# Reading substitutions in a nanobody against ribosomal protein uS15

The starting design is a nanobody that sits on a mostly helical face of bacterial small ribosomal subunit protein uS15, with CDR2 at the centre and CDR1 and CDR3 at the edges. Every structure and outcome here comes from prediction, not experiment.

Target: MYNKEIKEEIIKEYQTKEGDTGSPEVQVALLTYRINYLTEHLKSHKNDHHSRRGLFKMIGKRRNLLNYLSNKDIERYRDLIKRLNIRR

Starting nanobody: EVQLVESGGGVVQPGGSLRLSCAASGFSSISSWDYWYRQAAGIERELIARINIVLNTDYVDSVKGRFTISRDNSENTMYLQMNSLRAEDTGLYYCAKGKGAYSPRDPDIWGQGTLVTVSS

Predicted complex (target, then binder):
Amino acid sequence: MYNKEIKEEIIKEYQTKEGDTGSPEVQVALLTYRINYLTEHLKSHKNDHHSRRGLFKMIGKRRNLLNYLSNKDIERYRDLIKRLNIRR
Amino acid sequence: EVQLVESGGGVVQPGGSLRLSCAASGFSSISSWDYWYRQAAGIERELIARINIVLNTDYVDSVKGRFTISRDNSENTMYLQMNSLRAEDTGLYYCAKGKGAYSPRDPDIWGQGTLVTVSS
Repeated sequence: MYNKEIKEEIIKEYQTKEGDTGSPEVQVALLTYRINYLTEHLKSHKNDHHSRRGLFKMIGKRRNLLNYLSNKDIERYRDLIKRLNIRR
Repeated sequence: EVQLVESGGGVVQPGGSLRLSCAASGFSSISSWDYWYRQAAGIERELIARINIVLNTDYVDSVKGRFTISRDNSENTMYLQMNSLRAEDTGLYYCAKGKGAYSPRDPDIWGQGTLVTVSS
């Protein structure tokens, strides 16, 4: 379940400074949670095409943010990938 | 103060399934990492599965494809679904939580364990 409590905890863990709610790190972390949650939901709801389209949009948005960060600051990108535990 | 209580252990035949639960009591923030460990007689406790706050998971090879870790933050509960159980899976199963913000760390909080016995 994506709710205020989990969102606040993800922001707290991934914020780049106190008060950061919009950095690439925070946005990618929030998207990663939502992508993983929705992916699991769709395993048991295969006919939910609206949610499936939303999932693809979030995956695309996350990819764009990761590309932006990798071009802007490769060390922040590498740290974020490690913290998220993303496989290459 | 946070306390972890495992449940769902028991005796099952090879090929069977069990679902372990780990409830956190007391007020606590959502942890960065949740873990399942197991300990067979005469062996050191081993990490078998972990899940982070964004729901990415890792498993040791011996349980991949058979065990699934999950967490339900609305119920403050973590689960381990164990399928295709083998005699080698017999042991005391512990849940654990880590508070660190970064890569997996040694757990800070441990449950007391729930016994799983796989025997014919």

Numbering runs sequentially along each chain, without an antibody scheme. In CDR2, V54 nestles among target I10, A29, T32, Y33 and L84. Beside it, binder I53 covers target I6, E9 and I10, while binder L55 lies against target Y33, N36 and Y37. Binder N52 and N56 both hydrogen bond to the target's L84 backbone.

In CDR1, I30 meets target E5, I6 and E9, S32 hydrogen bonds to target E13, and W33 rests on target N85. CDR3 puts A101 against target E13 and Y102 against target R83. Each mutant is made from, and compared with, the baseline, meaning the best design so far.

## 1. I53D+L55F+D58E+G100A

This mutant is a large predicted loss, so the baseline stays. No reliable bound arrangement emerges. I53D is a plausible culprit, since it puts a carboxylate beside target E9 and hydrophobic I10. However, L55F also adds bulk against target Y33 and Y37, and neither is separated from the two peripheral substitutions.

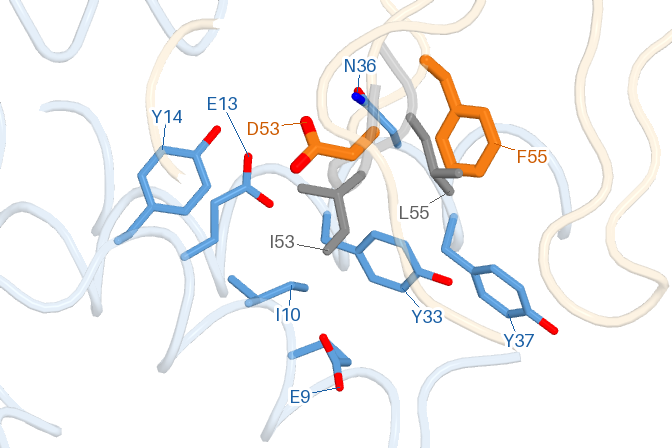
I53D and L55F near target E9, I10, Y33 and Y37, with old side chains gray, new ones orange and target residues blue. Here and below, any dashes link polar atoms that lie close in one sampled model; only those that persist from model to model count as bonds in the text.

## 2. A101K+S103P

The pair is computed to be favorable and becomes the baseline. Binder position 101 leaves target E13 to lie against R83, and P103 reaches target K82, where serine had no lasting contact. Lysine beside arginine is an odd charge match, so the benefit may come from packing of their long side chains or from proline stiffening CDR3.

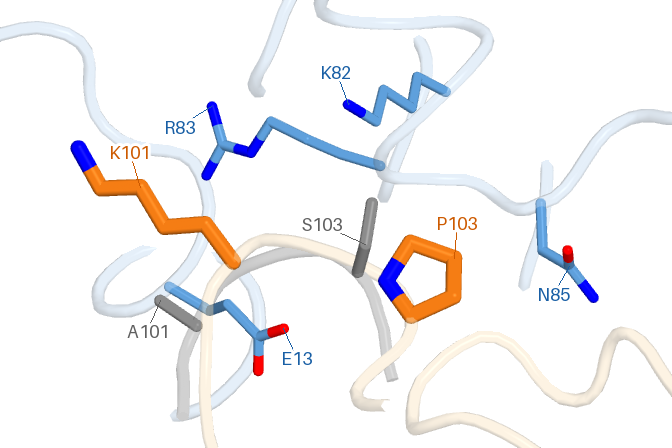
A101K and S103P with target E13, K82, R83 and N85.

## 3. I53L+N56S+T57R+P104D

These four give a predicted gain and are carried forward. Leucine at binder position 53 keeps target I10 and shifts from E9 toward E13. Binder S56 retains the bond to the target's L84 backbone, trading N36 for bonds to N85.

Two previously idle binder positions join in: R57 touches target E40, and D104 forms a salt bridge with target K82. Complementary charges at the rim may outweigh a little lost packing at binder I30 and L55, though no single substitution can be credited.

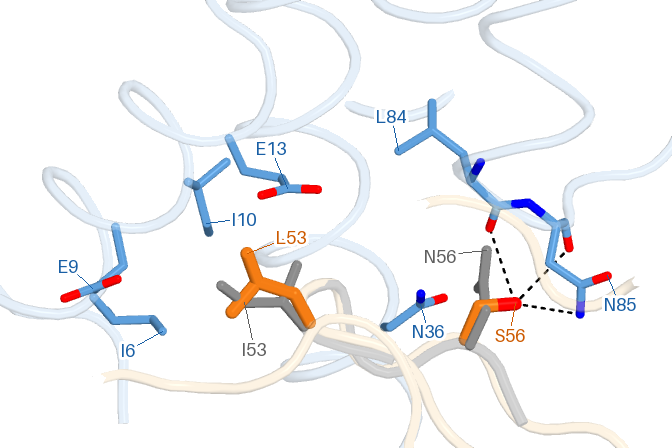
I53L and N56S with target I10, E13, N36, L84 and N85.

## 4. S32I+L53R

The prediction is essentially unchanged, and neither substitution is kept. Binder I32 merely touches target E13, where serine made a hydrogen bond. R53 makes a salt bridge to that same glutamate but gives up leucine's packing on target I10. The new charge pair may just repay what is lost.

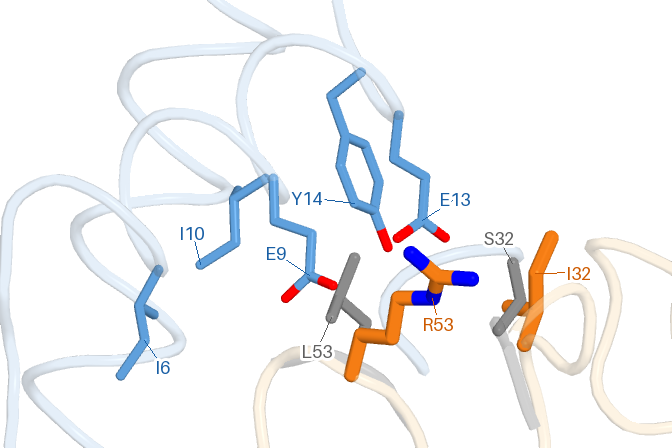
L53R and S32I beside target E9, I10 and E13.

## 5. S28T+I30L+D34M+D106E

The result is a predicted gain, and all four enter the baseline. The contacts do not explain it well. None of the new side chains consistently touches the target, and binder position 30 loses its contact with target E9. Elsewhere, binder N73 gains a hydrogen bond to E9, while the D104 salt bridge disappears. An effect on loop shape is possible.

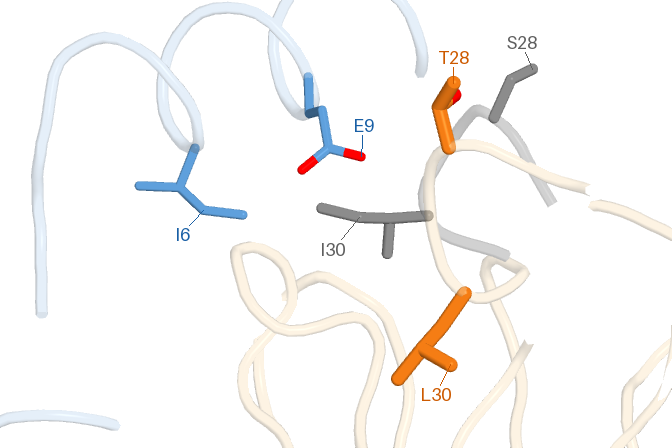
I30L and S28T near target I6 and E9.

## 6. S32I+N52S+V54L+S56E

This combination is computed to be about neutral and is not adopted. Binder L54 keeps all of valine's contacts, suggesting that the central pocket accepts a slightly larger aliphatic group. The other three substitutions remove hydrogen bonds to target E13 and the R83 to N85 stretch. New packing may compensate: binder I32 on target E13, E56 on target T32 and L84, and P103 on target R83.

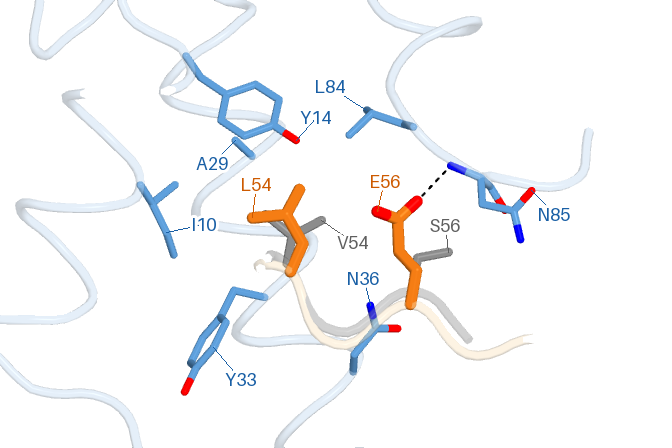
V54L and S56E among target I10, A29, Y33, L84 and N85.

## 7. S29F+G98A

This pair is computed to be unfavorable and is dropped. Binder F29 rests on target E9, which serine only grazed, and position 98 remains out of contact. The binder's D104 salt bridge returns, but N52 loses its bonds to the backbone of target R83 and L84. The added methyl at 98 might shift the loops, though its effect is not isolated.

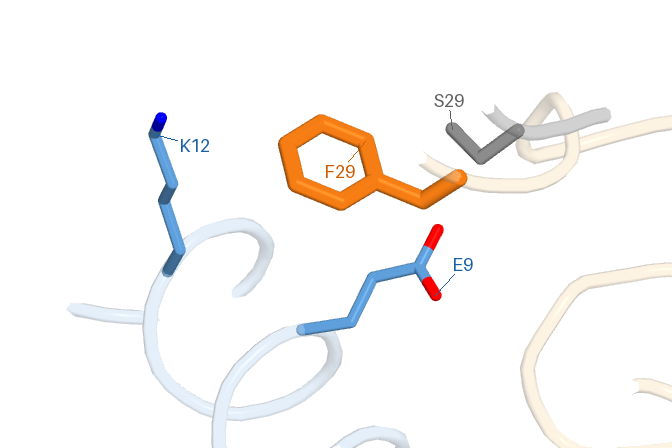
S29F beside target E9 and K12.

## 8. N52R+L53V+S56Y+K101R

A large predicted loss follows, leaving the baseline in place. The mutant has no dependable pose, so only the old contacts offer clues. Binder N52 and S56 both hydrogen bonded to the target backbone around L84, and arginine and tyrosine may be too bulky there. Valine at 53 could also fall short of target I10.

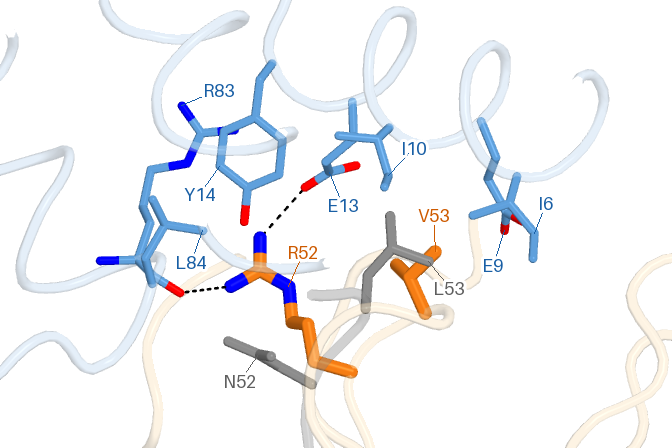
N52R and L53V with target I10, E13, R83 and L84.

## 9. S29F+L53R+K101S+P103S

There is no clear predicted change, so the baseline holds. Binder R53 again trades packing for a salt bridge, now with target E9. S101 replaces a like-charge encounter with a hydrogen bond to target R83, while F29 and S103 make no lasting contact.

Binder D58 and D104 gain salt bridges to target R87 and K82. Against that, binder S32 and N52 each lose a hydrogen bond, and V54 loses target I10. These exchanges appear to cancel.

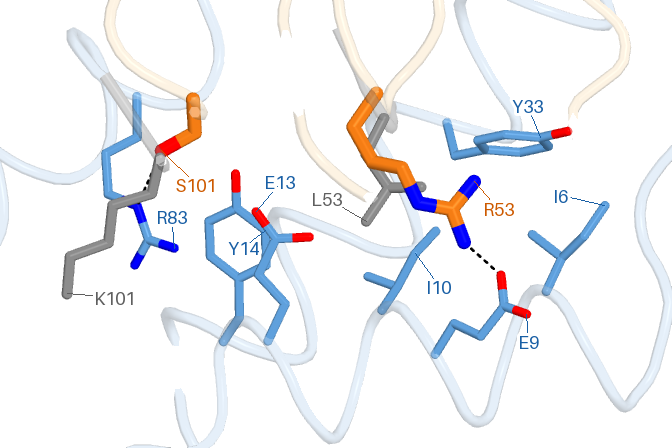
L53R and K101S with target E9, I10, E13 and R83.

## 10. S29F+L30M+W33Q+R105S

This set is computed to be favorable and becomes the baseline. Binder M30 lies across target E5, I6 and E9, where leucine had no stable contact. Its neighbour S31 now hydrogen bonds to E9 and touches E13.

W33Q gives up the contact with target N85, binder S32 loses its bond to E13, and F29 and S105 stay off the interface. Flexible methionine fitting along the helix is an attractive explanation, but the four substitutions share the credit.

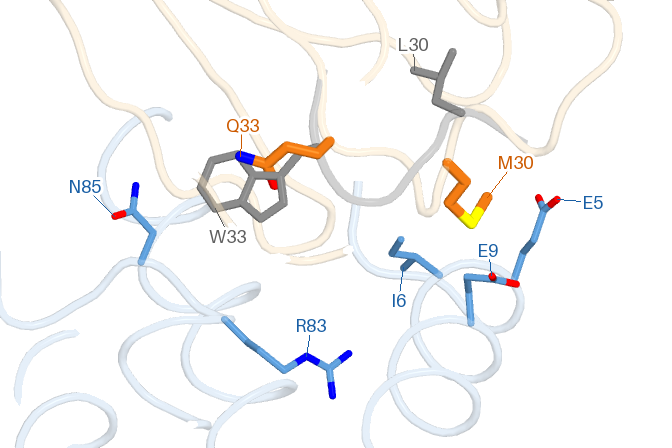
L30M and W33Q with target E5, I6, E9 and N85.

## 11. V54Q+D58P+K101D+P103T

The predicted loss is large, and nothing is retained. The nanobody cannot be placed with confidence. V54Q puts a polar amide into the largely hydrophobic pocket around target I10, A29 and L84, which is probably costly. The mutant also removes binder D58, which bonded to target N85, and two CDR3 side chains that rested on target K82, R83 and N85.

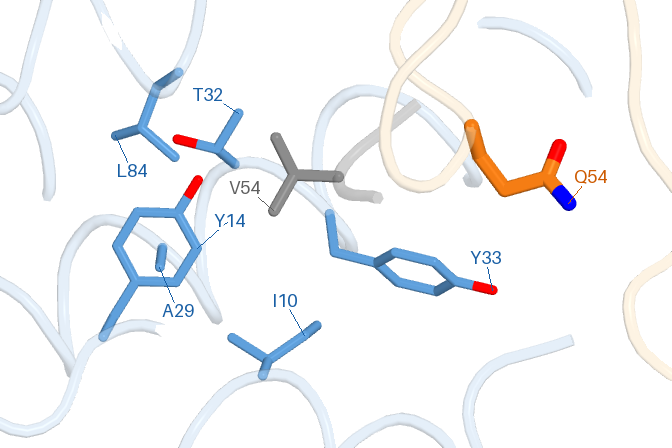
V54Q, laid onto the earlier design's pose, among target I10, A29, T32, Y33 and L84.

## 12. M30P+L55G+K101S+P103S

This mutant is computed to be strongly unfavorable and is discarded. Binder P30 only brushes target I6, G55 has no side chain to cover target Y33 and Y37, and S103 loosens proline's contacts with target K82 and N85. Binder S101 gains hydrogen bonds to target E13 and R83, and R57 a salt bridge to target E40. These polar additions apparently cannot replace packing lost in all three loops.

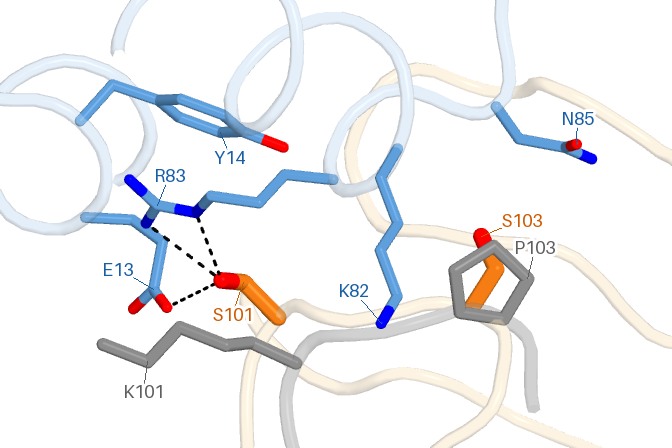
P103S and K101S near target E13, K82, R83 and N85.

## 13. M30W+S56M

Together these bring a large predicted loss, and the baseline stands. Binder W30 keeps target E5 and E9 but misses I6, and neighbouring S31 loses its contacts. M56 touches target T32 and N85 but lacks serine's hydrogen bonds to N36 and the L84 backbone. Because glutamate at 56 appeared in a neutral mutant, losing those bonds may not be the whole story, and the disturbed CDR1 probably contributes.

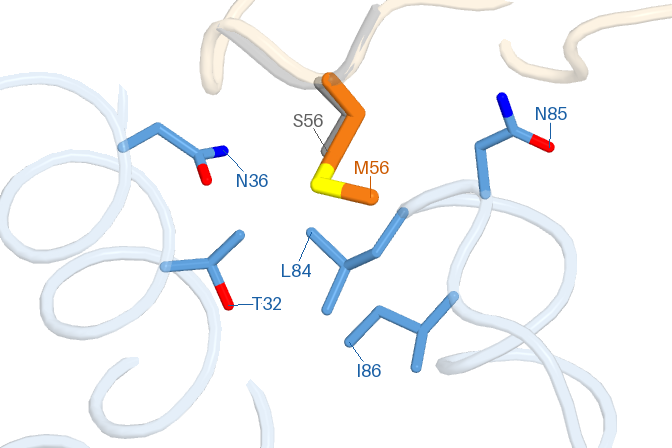
S56M with target T32, N36, L84 and N85.

## 14. N52D+L55Y+K101L+Y102F

The computed effect is strongly unfavorable, so none is kept. No trustworthy pose remains. N52D replaces a hydrogen bond donor with a negative charge beside the backbone of target R83 and L84. Y102F removes the hydroxyl that likely bonded to target D79. Either could hurt, as could the larger ring at binder position 55 or leucine beside target R83.

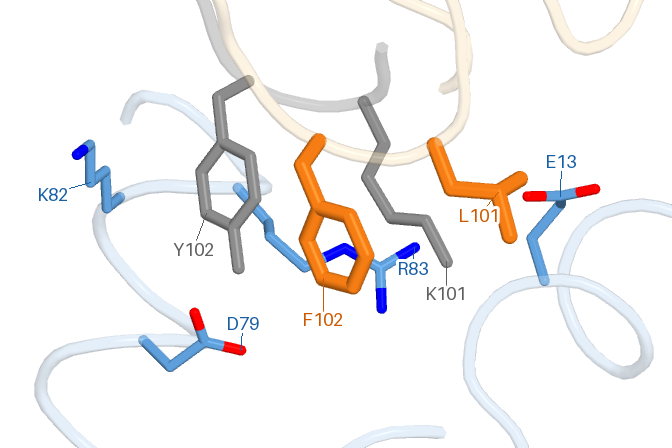
Y102F and K101L, laid onto the earlier design's pose, with target E13, D79, K82 and R83.

## 15. T28R+L53W+L55W+K101N

Here the predicted loss is large, and the baseline is unchanged. The complex is too uncertain to assign new contacts. Binder L53 and L55 fitted against target I10 and the Y33/Y37 pair, and two tryptophans may crowd V54 out of its pocket. Contributions from T28R near target E9 and K101N near target R83 cannot be excluded.

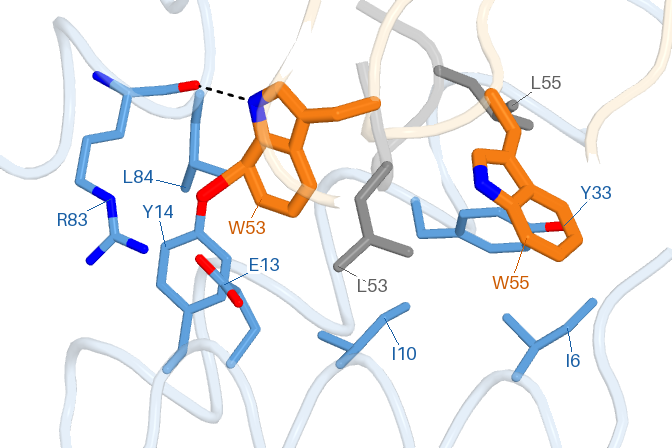
L53W and L55W with target I10, E13, Y14, Y33 and L84.

## 16. N52Y+S56G+K101G+D104K

This set is computed to be highly unfavorable and is not carried forward. Without a credible pose, several explanations remain. Binder positions 52 and 56 both lose their compact polar side chains, two glycines may loosen the loops, and D104K brings a positive charge near target K82.

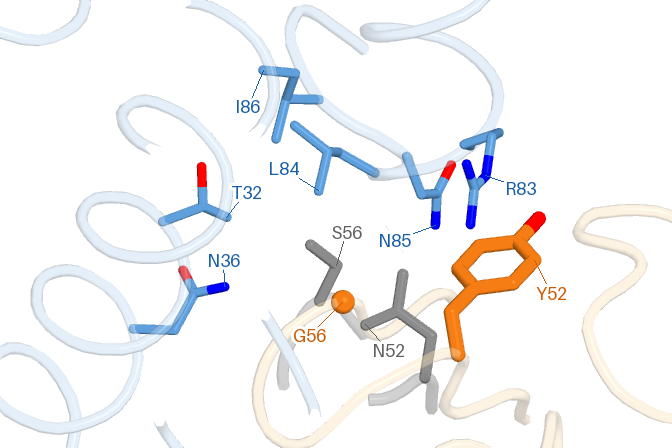
S56G and N52Y, laid onto the earlier design's pose, with target N36, R83, L84 and N85.

## The resulting design and what the target wants

The best design is mutant 10, which also carries forward mutants 2, 3 and 5, with position 30 changed again to methionine. It shows a large predicted gain over the start, and its modelled interface is confident.

Final nanobody: EVQLVESGGGVVQPGGSLRLSCAASGFTFMSSQMYWYRQAAGIERELIARINLVLSRDYVDSVKGRFTISRDNSENTMYLQMNSLRAEDTGLYYCAKGKGKYPDSEPDIWGQGTLVTVSS

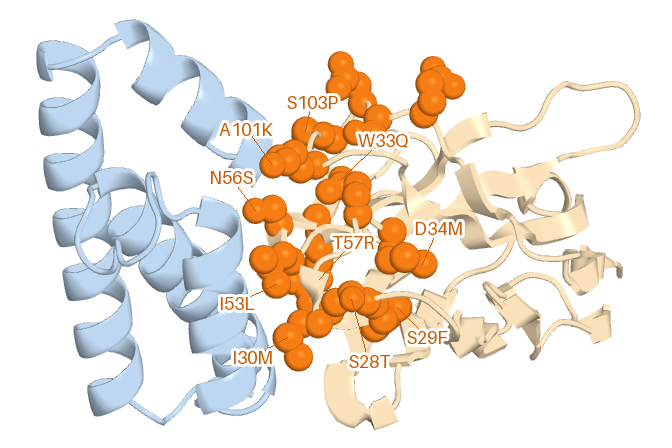
The final complex, with the target pale blue, the binder pale orange and side chains that differ from the start as orange spheres.

The predictions favor an aliphatic CDR2 tip. Valine at binder position 54, or possibly leucine, fills the pocket formed by target I10, A29, T32, Y33 and L84, with leucines at 53 and 55 on either side. Compact polar residues, binder N52 and S56, secure this tip through hydrogen bonds to target N36 and the backbone around L84. Binder R57 and D58 extend it to target E40 and N85.

At the edges, the predictions favor binder M30 and S31 along the helix bearing target E9, and K101, Y102 and P103 against the target's D79 to N85 stretch.

They disfavor mutants that put acid at binder position 53, a polar group at 54, glycine or aromatics at 55, bulk or charge at 52, or proline or tryptophan at 30. Each warning comes from combined substitutions, so it remains an inference. Extra salt bridges bring no predicted gain when they come at the cost of central packing.